Student: Which surface of the target, a bacterial SH3 domain from Micromonospora narathiwatensis, does this 71-residue minibinder cover?

Target: MPNLDDGYDSVLGAGSTGLALRTGPHVSCGLILRIPEGRIVGLQCYQQGDVVNQVPTWSAVNFQGNPGWVSDAYLKRGGSYDYCGDEGW

Starting binder: NNSSSLSAEDAQKEAKIRENFAFLLEDLRELVAIAASGGGGLSPEEIRIRFEDIRNAMIKFIAEYIALRAR

Folding the sequences together gives this model.
């Protein structure tokens, strides 16, 4: 059965620290892991969250089977452009 | 205009797959250039992992394209 995926993006500008993959679209949400610079994530949708580096949006992504949220500030192509909706995230 | 709502959705999905594949090809070209120029500060392992990322993403979009055409 096919799954509907929005696309992909890659980590850019996160430096040697990497990009935090979190349990939600806020900097206070739990840290799952850090995605190294240049790695690829599967996009799902976007949501508003904490402003990071003047960017107010976060993408729901999958990295190596780990679902979570990353700030769009560090995604090369700006993350997902498909809105997650108000519920179910 | 020959589309229905389902046909229009399929056309948008195909366009999105093609757009993402074009982005992957550009990422691949950039990575090849990095590898050819001495690695750009990346270890051989880091370069290999990035190639694998691109390969896996391409496989995913090919599978999605095939599934879309099977409808």
């Amino acid at each position: 059965m096919p799954n509907l995926d929005d696309g992909y993006d890659s980590v850019l500008g996160a430096g040697s620290t990497g990009l935090a993959l979190r349990t939600g679209p806020h900097v206070s949400c739990g840290l799952i892991l850090r995605i190294p610079e240049g790695r690829i994530v599967g996009l799902q949708c976007y949501q508003q969250g904490d402003v990071v580096n003047q960017v107010p949006t976060w993408s729901a992504v999958n990295f190596q089977g780990n679902p979570g949220w990353v700030s769009d500030a560090y995604l090369k192509r700006g993350g997902s452009y498909d809105y997650c909706g108000d519920e179910g995230w | 205009n020959n589309s229905s709502s389902l046909s229009a959705e399929d056309a948008q999905k195909e366009a999105k797959i093609r757009e993402n594949f074009a982005f992957l090809l550009e990422d691949l070209r950039e990575l090849v250039a990095i590898a050819a120029s001495g690695g750009g500060g990346l270890s051989p392992e880091e370069i290999r992992i990035r190639f694998e990322d691109i390969r896996n993403a391409m496989i995913k979009f090919i599978a999605e394209y095939i599934a879309l055409r099977a409808r």

Tutor: Its two helices lie across the target's strand residues Tyr8, Gly38, Arg39 and Ile40, reaching loop residues such as Glu37, Lys76 and Arg77. Every structure and binding effect we discuss is predicted by computation, not measured.

Student: What does glutamate in place of the binder's Ile49 do?

Tutor: Ile49, on the second helix, rests against the target's Arg39. Predicted affinity is about the same, so the starting design stays. Glutamate keeps that contact and adds a salt bridge, whose benefit may be offset by the cost of shedding water.

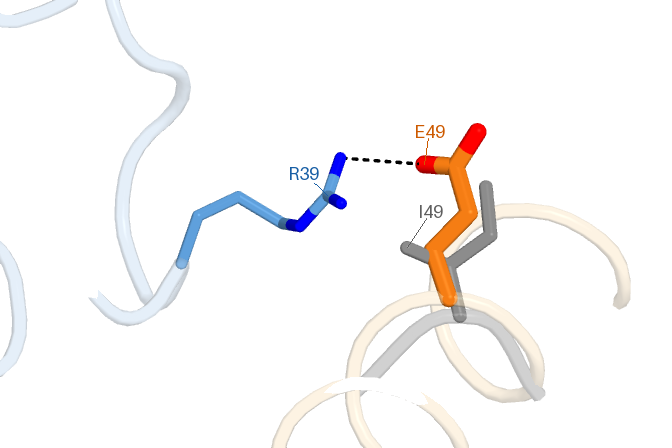
Glutamate (orange) in place of Ile49 (gray), with the target's Arg39 (blue). The close-ups each come from a single predicted structure, whose polar contacts are dashed; the description keeps to bonds found in a majority of the models.

Student: And valine in place of Phe23?

Tutor: This first-helix residue lies against the target's Tyr8 and Arg77, with backbone hydrogen bonds to both. Predicted affinity falls sharply. Valine touches only Arg77, and the binder's Asn20 loses Tyr8 too. A small side chain probably cannot fill the ring's space.

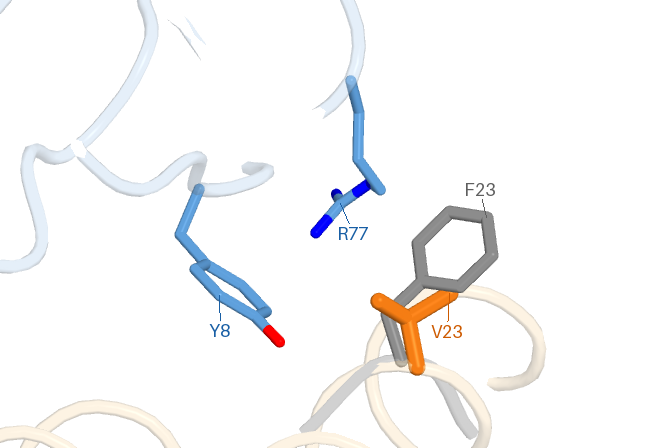
Valine in place of Phe23, with the target's Tyr8 and Arg77.

Student: What about isoleucine in place of Glu30, with phenylalanine in place of Ile54?

Tutor: Glu30, on the first helix, forms a salt bridge with the target's Lys76, while Ile54, on the second, grazes its Ile40. The predicted effect is strongly negative, and no reliable binding pose emerges. Lost charge pairing or added bulk could be responsible, but the trial cannot separate them.

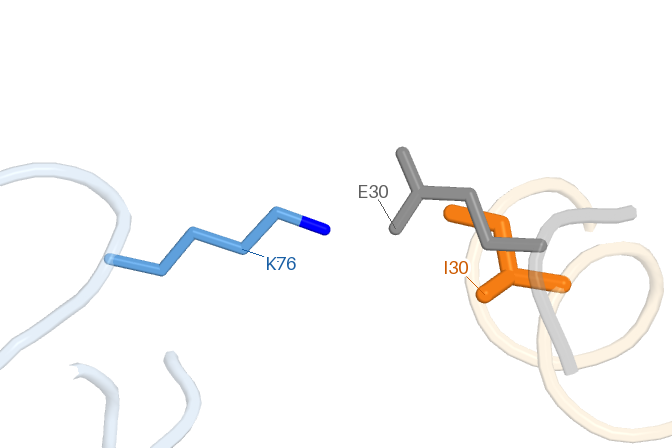
Isoleucine in place of Glu30, with the target's Lys76.

Student: How does tryptophan in place of Asp53 fare?

Tutor: From the second helix, Asp53 nestles against the target's Arg39 and Ile40, pairing with the arginine's charge and hydrogen bonding to the isoleucine's backbone. Predicted affinity falls steeply, leaving the pose uncertain. A bulky, neutral ring presumably cannot replace those polar links.

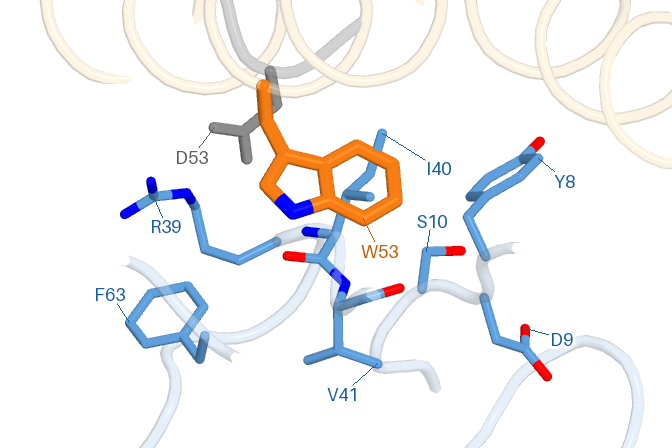
Tryptophan in place of Asp53, overlaid on the earlier pose, with target residues including Arg39 and Ile40.

Student: Arginine in place of Lys60, with tyrosine in place of Arg71?

Tutor: Neither Lys60, on the second helix, nor the terminal Arg71 holds a steady target contact. The predicted effect is negligible. The replacements find no lasting partner either, and neither is kept.

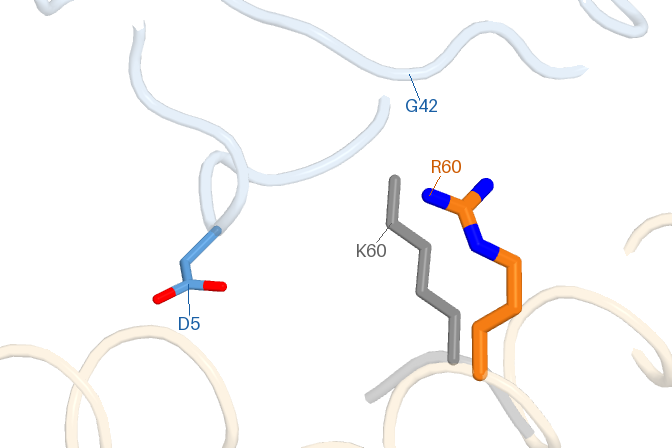
Arginine in place of Lys60, with the target's Asp5 and Gly42.

Student: What happens with proline in place of Ile54?

Tutor: Ile54 only brushes the target's Ile40. Predicted affinity falls a long way, with no dependable pose. Proline lacks the backbone hydrogen that helices rely on, so it likely distorts the helix beside the binder's Asp53.

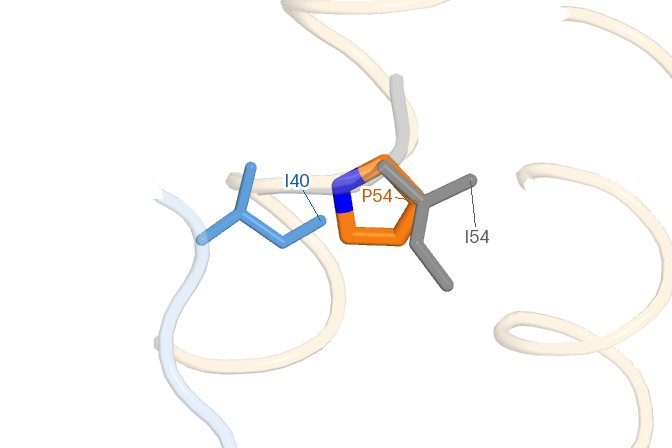
Proline in place of Ile54, with the target's Ile40.

Student: And methionine in place of Arg71?

Tutor: Arg71 sits in the binder's tail, without a stable target partner. Predicted affinity rises, making this the best design so far. Methionine has no stable partner either. The binder's Phe61 gains contact with the target's Asp6, but the contacts do not explain how the tail would help.

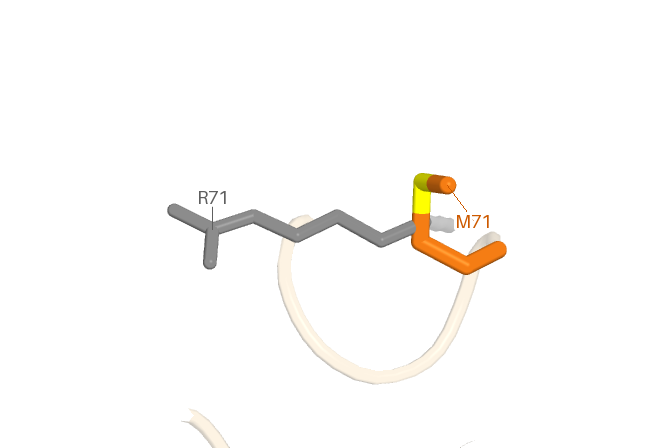
Methionine in place of Arg71, with the old binder overlaid on the new pose and no target residue near enough to draw.

Student: With Met71 carried forward, what does asparagine in place of Arg50 do?

Tutor: Arg50, on the second helix, hydrogen bonds to the backbone of the target's Glu37 and leans on Gly38. The predicted effect is large and negative. Asparagine, probably too short, merely skims the target's Gly38 and Arg39. The binder's Asn20 and Lys60 lose hydrogen bonds to the target's backbone, although Lys16 gains one.

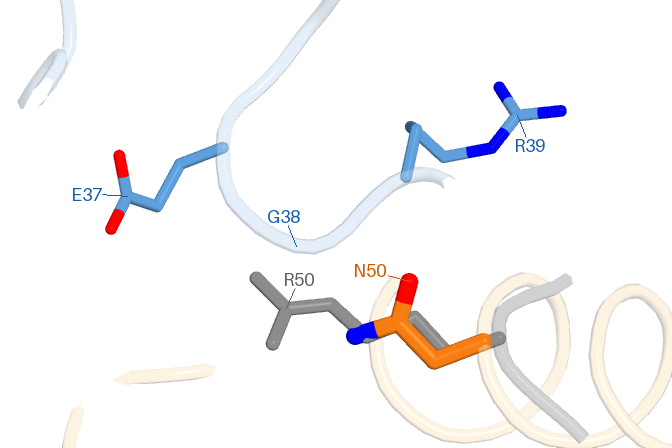
Asparagine in place of Arg50, with the target's Glu37, Gly38 and Arg39.

Student: Leucine in place of Glu26?

Tutor: In the best design so far, this first-helix glutamate forms a salt bridge with the target's Arg77. Predicted affinity hardly moves, and Glu26 stays. Leucine makes no steady contact, suggesting that the bridge is dispensable.

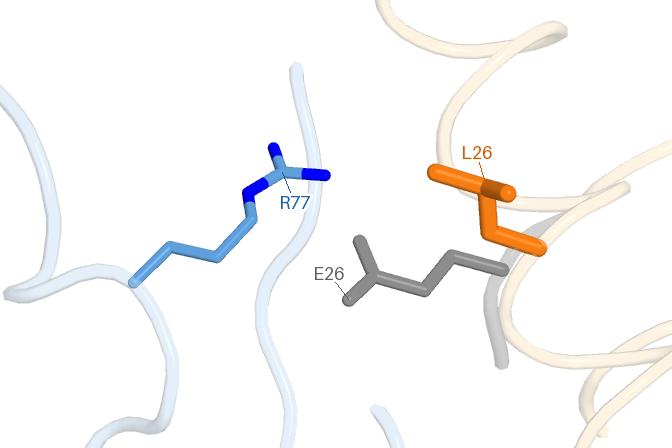
Leucine in place of Glu26, with the target's Arg77.

Student: How about valine in place of Ile49?

Tutor: Ile49 still rests on the target's Arg39. The predicted effect is neutral, so isoleucine remains. Valine preserves that contact, which apparently does not need the extra carbon.

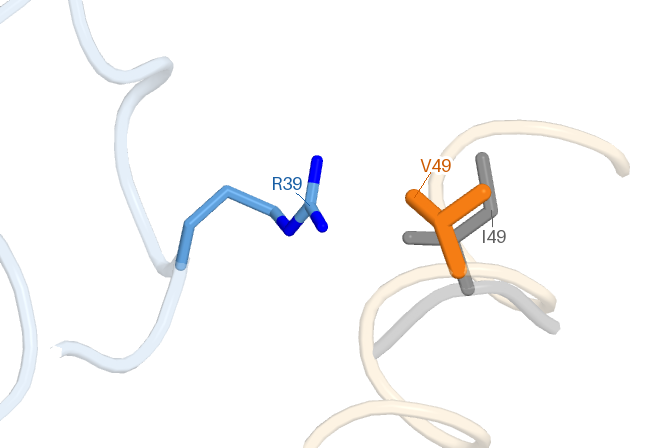
Valine in place of Ile49, with the target's Arg39.

Student: And methionine in place of Asp27?

Tutor: Asp27, on the first helix, hydrogen bonds to the target's Tyr8 and forms salt bridges with Lys76 and Arg77. Predicted affinity falls heavily. Methionine instead touches the target's Ser10 and Ile40, and the binder's Phe23 loses both backbone hydrogen bonds. New nonpolar contacts seem a poor substitute for that charged network.

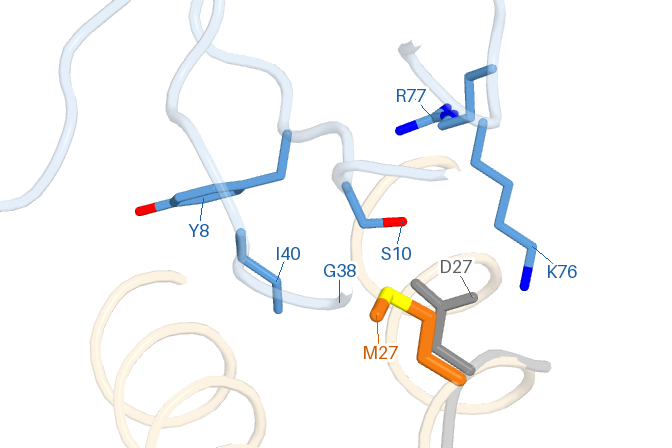
Methionine in place of Asp27, with target residues including Tyr8, Ser10, Ile40, Lys76 and Arg77.

Student: What follows from glutamate in place of Arg50?

Tutor: Arginine reaches the target's Glu37 backbone and Gly38. The predicted effect is strongly negative, and the binder cannot be placed reliably. Glutamate cannot donate arginine's hydrogen bond, and Glu37 may repel it.

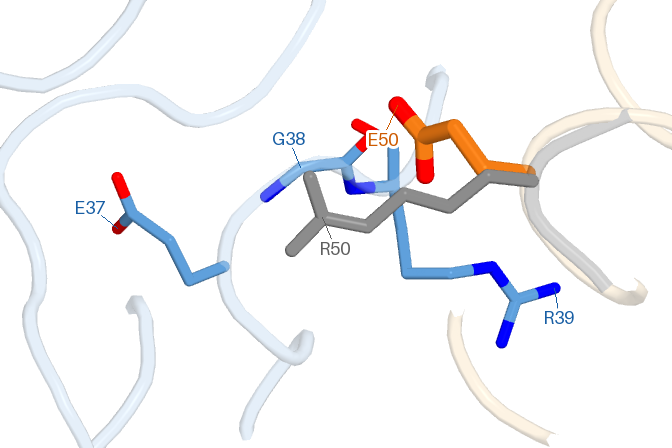
Glutamate in place of Arg50, overlaid on the earlier pose, with the target's Glu37, Gly38 and Arg39.

Student: Glutamate in place of Pro44, with arginine in place of Met71?

Tutor: Pro44, on the second helix, and Met71 both lack steady target contacts. Predicted affinity stays about level, and neither mutation is kept. The new residues lack such contacts too. Since arginine returns here without evident cost, methionine's earlier benefit deserves caution, though Glu44 might compensate.

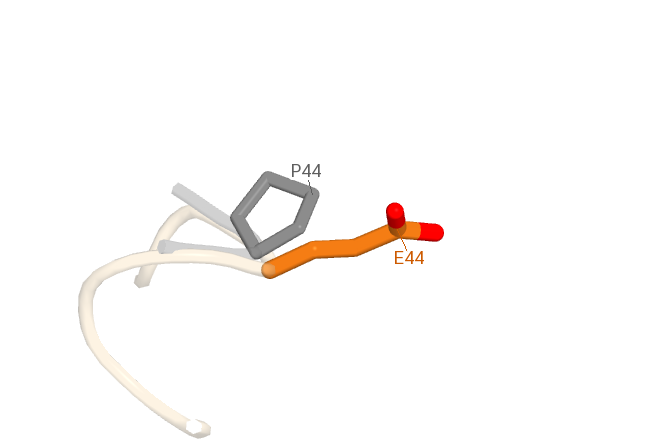
Glutamate in place of Pro44, with no target residue near enough to draw.

Student: What about tyrosine in place of Arg50?

Tutor: The contacts at stake are again the target's Glu37 backbone and Gly38. Predicted affinity falls sharply. Tyrosine keeps both, so they alone do not explain the result. The missing positive charge may matter, as may the hydrogen bonds that the binder's Asn20 and Lys60 lose.

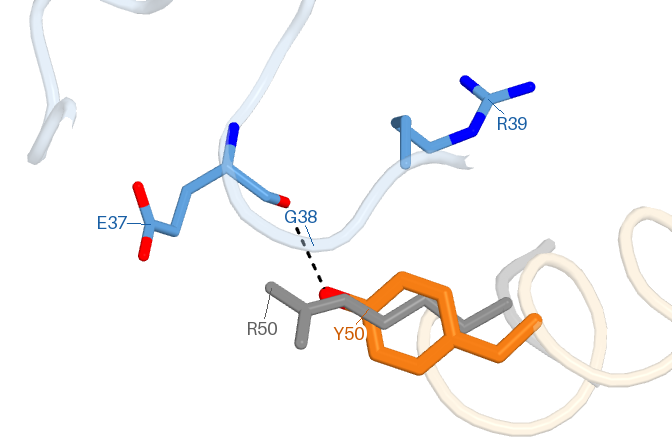
Tyrosine in place of Arg50, with the target's Glu37, Gly38 and Arg39.

Student: Tryptophan in place of Glu26?

Tutor: Glu26 pairs with the target's Arg77. There is little change in predicted affinity, and glutamate stays. Like leucine, tryptophan finds no lasting contact, again suggesting that this position contributes little.

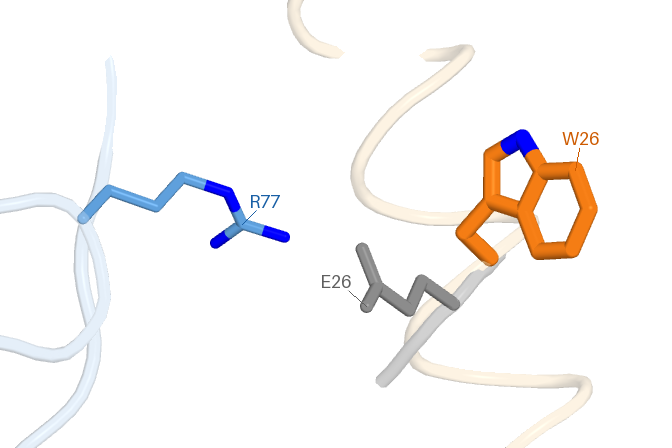
Tryptophan in place of Glu26, with the target's Arg77.

Student: And lysine in place of Arg50?

Tutor: Arg50 lies over the target's Gly38 and bonds to its Glu37 backbone. The predicted effect is severely negative, with no trustworthy pose. Charge alone appears insufficient. Together, the replacements suggest that arginine's reach, charge and flat hydrogen-bonding tip work in combination.

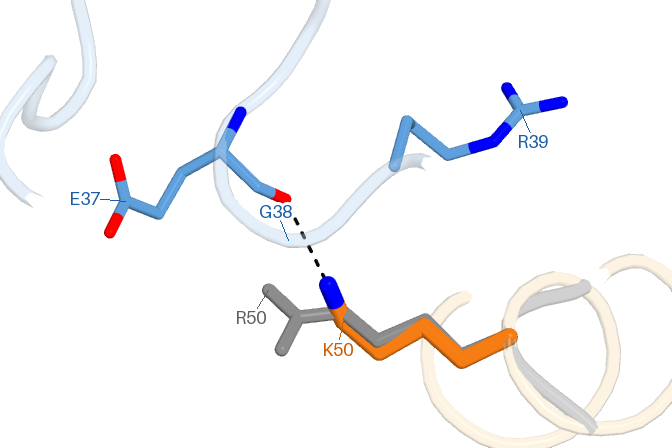
Lysine in place of Arg50, with the target's Glu37, Gly38 and Arg39.

Student: How does tryptophan in place of Phe23 fare?

Tutor: Phe23 sits against the target's Tyr8 and Arg77. The predicted effect is positive, and this becomes the best design so far. Tryptophan retains both partners and both backbone hydrogen bonds, while the binder's Phe61 loses the target's Asp6. The larger ring may cover the same patch more fully, consistent with valine's result.

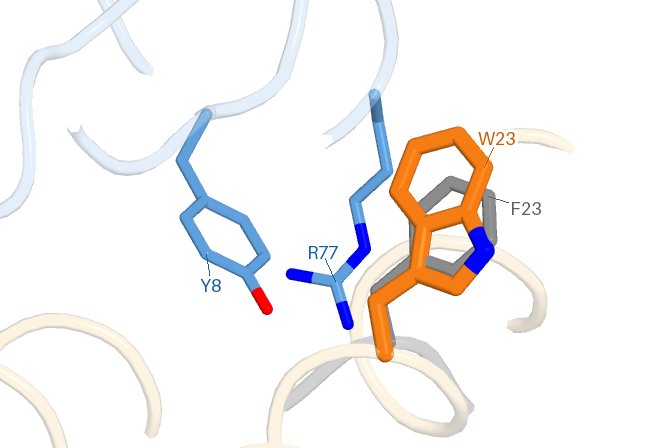
Tryptophan in place of Phe23, with the target's Tyr8 and Arg77.

Student: Keeping Trp23, what about histidine in place of Lys60, with methionine in place of Glu64?

Tutor: Both are on the second helix, where Lys60 now touches the target's Met1 and Glu64 lies near the similarly charged Asp5. Predicted affinity rises, and both mutations are kept. His60 meets the target's Leu4 and hydrogen bonds to Asp5, which Met64 also touches. Relieved repulsion and new contacts could both help, but neither mutation can be credited alone.

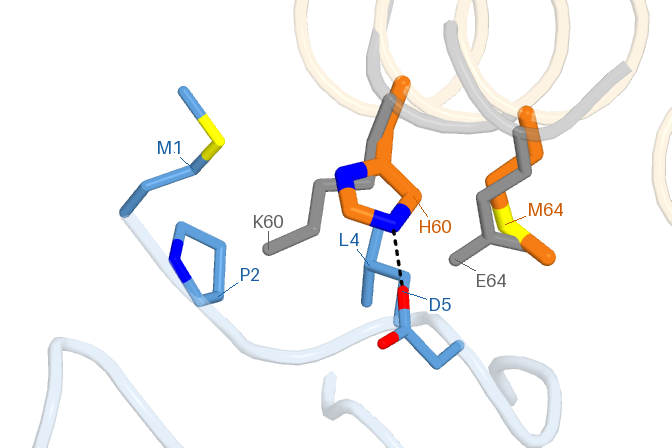
Histidine in place of Lys60 and methionine in place of Glu64, with the target's Met1, Pro2, Leu4 and Asp5.

Student: And serine in place of Glu30?

Tutor: Glu30 forms a salt bridge with the target's Lys76. Predicted affinity is essentially unchanged, so glutamate stays. Serine makes no steady contact, suggesting that this bridge is optional. That casts suspicion on Phe54 in the earlier paired trial, although both the surrounding design and the replacement for Glu30 differ.

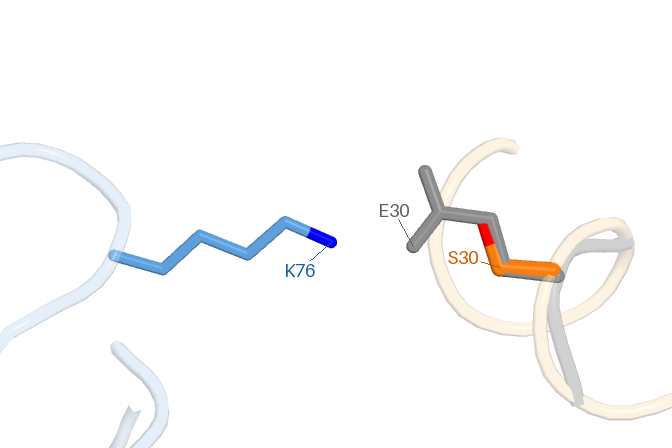
Serine in place of Glu30, with the target's Lys76.

Student: Which design is best overall?

Tutor: The one carrying Trp23, His60, Met64 and Met71. Its predicted affinity is far above the starting design's, and its interface is modelled with confidence.

Final binder: NNSSSLSAEDAQKEAKIRENFAWLLEDLRELVAIAASGGGGLSPEEIRIRFEDIRNAMIHFIAMYIALRAM

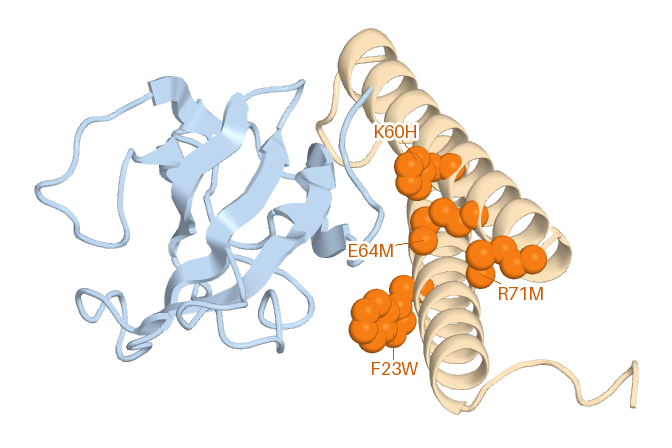
The final complex, with the target pale blue, the binder pale orange and the changed side chains as orange spheres.

Student: So what does this target want from a binder?

Tutor: On the binder's first helix, the predictions favor a large aromatic residue at position 23, against the target's Tyr8 and Arg77, and aspartate at 27, linking Tyr8, Lys76 and Arg77. The binder's Asn20, Leu24 and Phe61 also surround that tyrosine, though no trial varies them.

On the second helix, they favor arginine at 50 for the target's Glu37 backbone, and aspartate at 53 for its Arg39 and Ile40. Histidine at 60 and methionine at 64, taken as a pair, suit the target's Leu4 and Asp5. Binder positions 26 and 49 tolerate the replacements tried, and 30 accepts serine, so a salt bridge need not mark an important residue.

The predictions argue against shrinking position 23, making 27 or 53 hydrophobic, putting proline at 54, or replacing Arg50, even with lysine.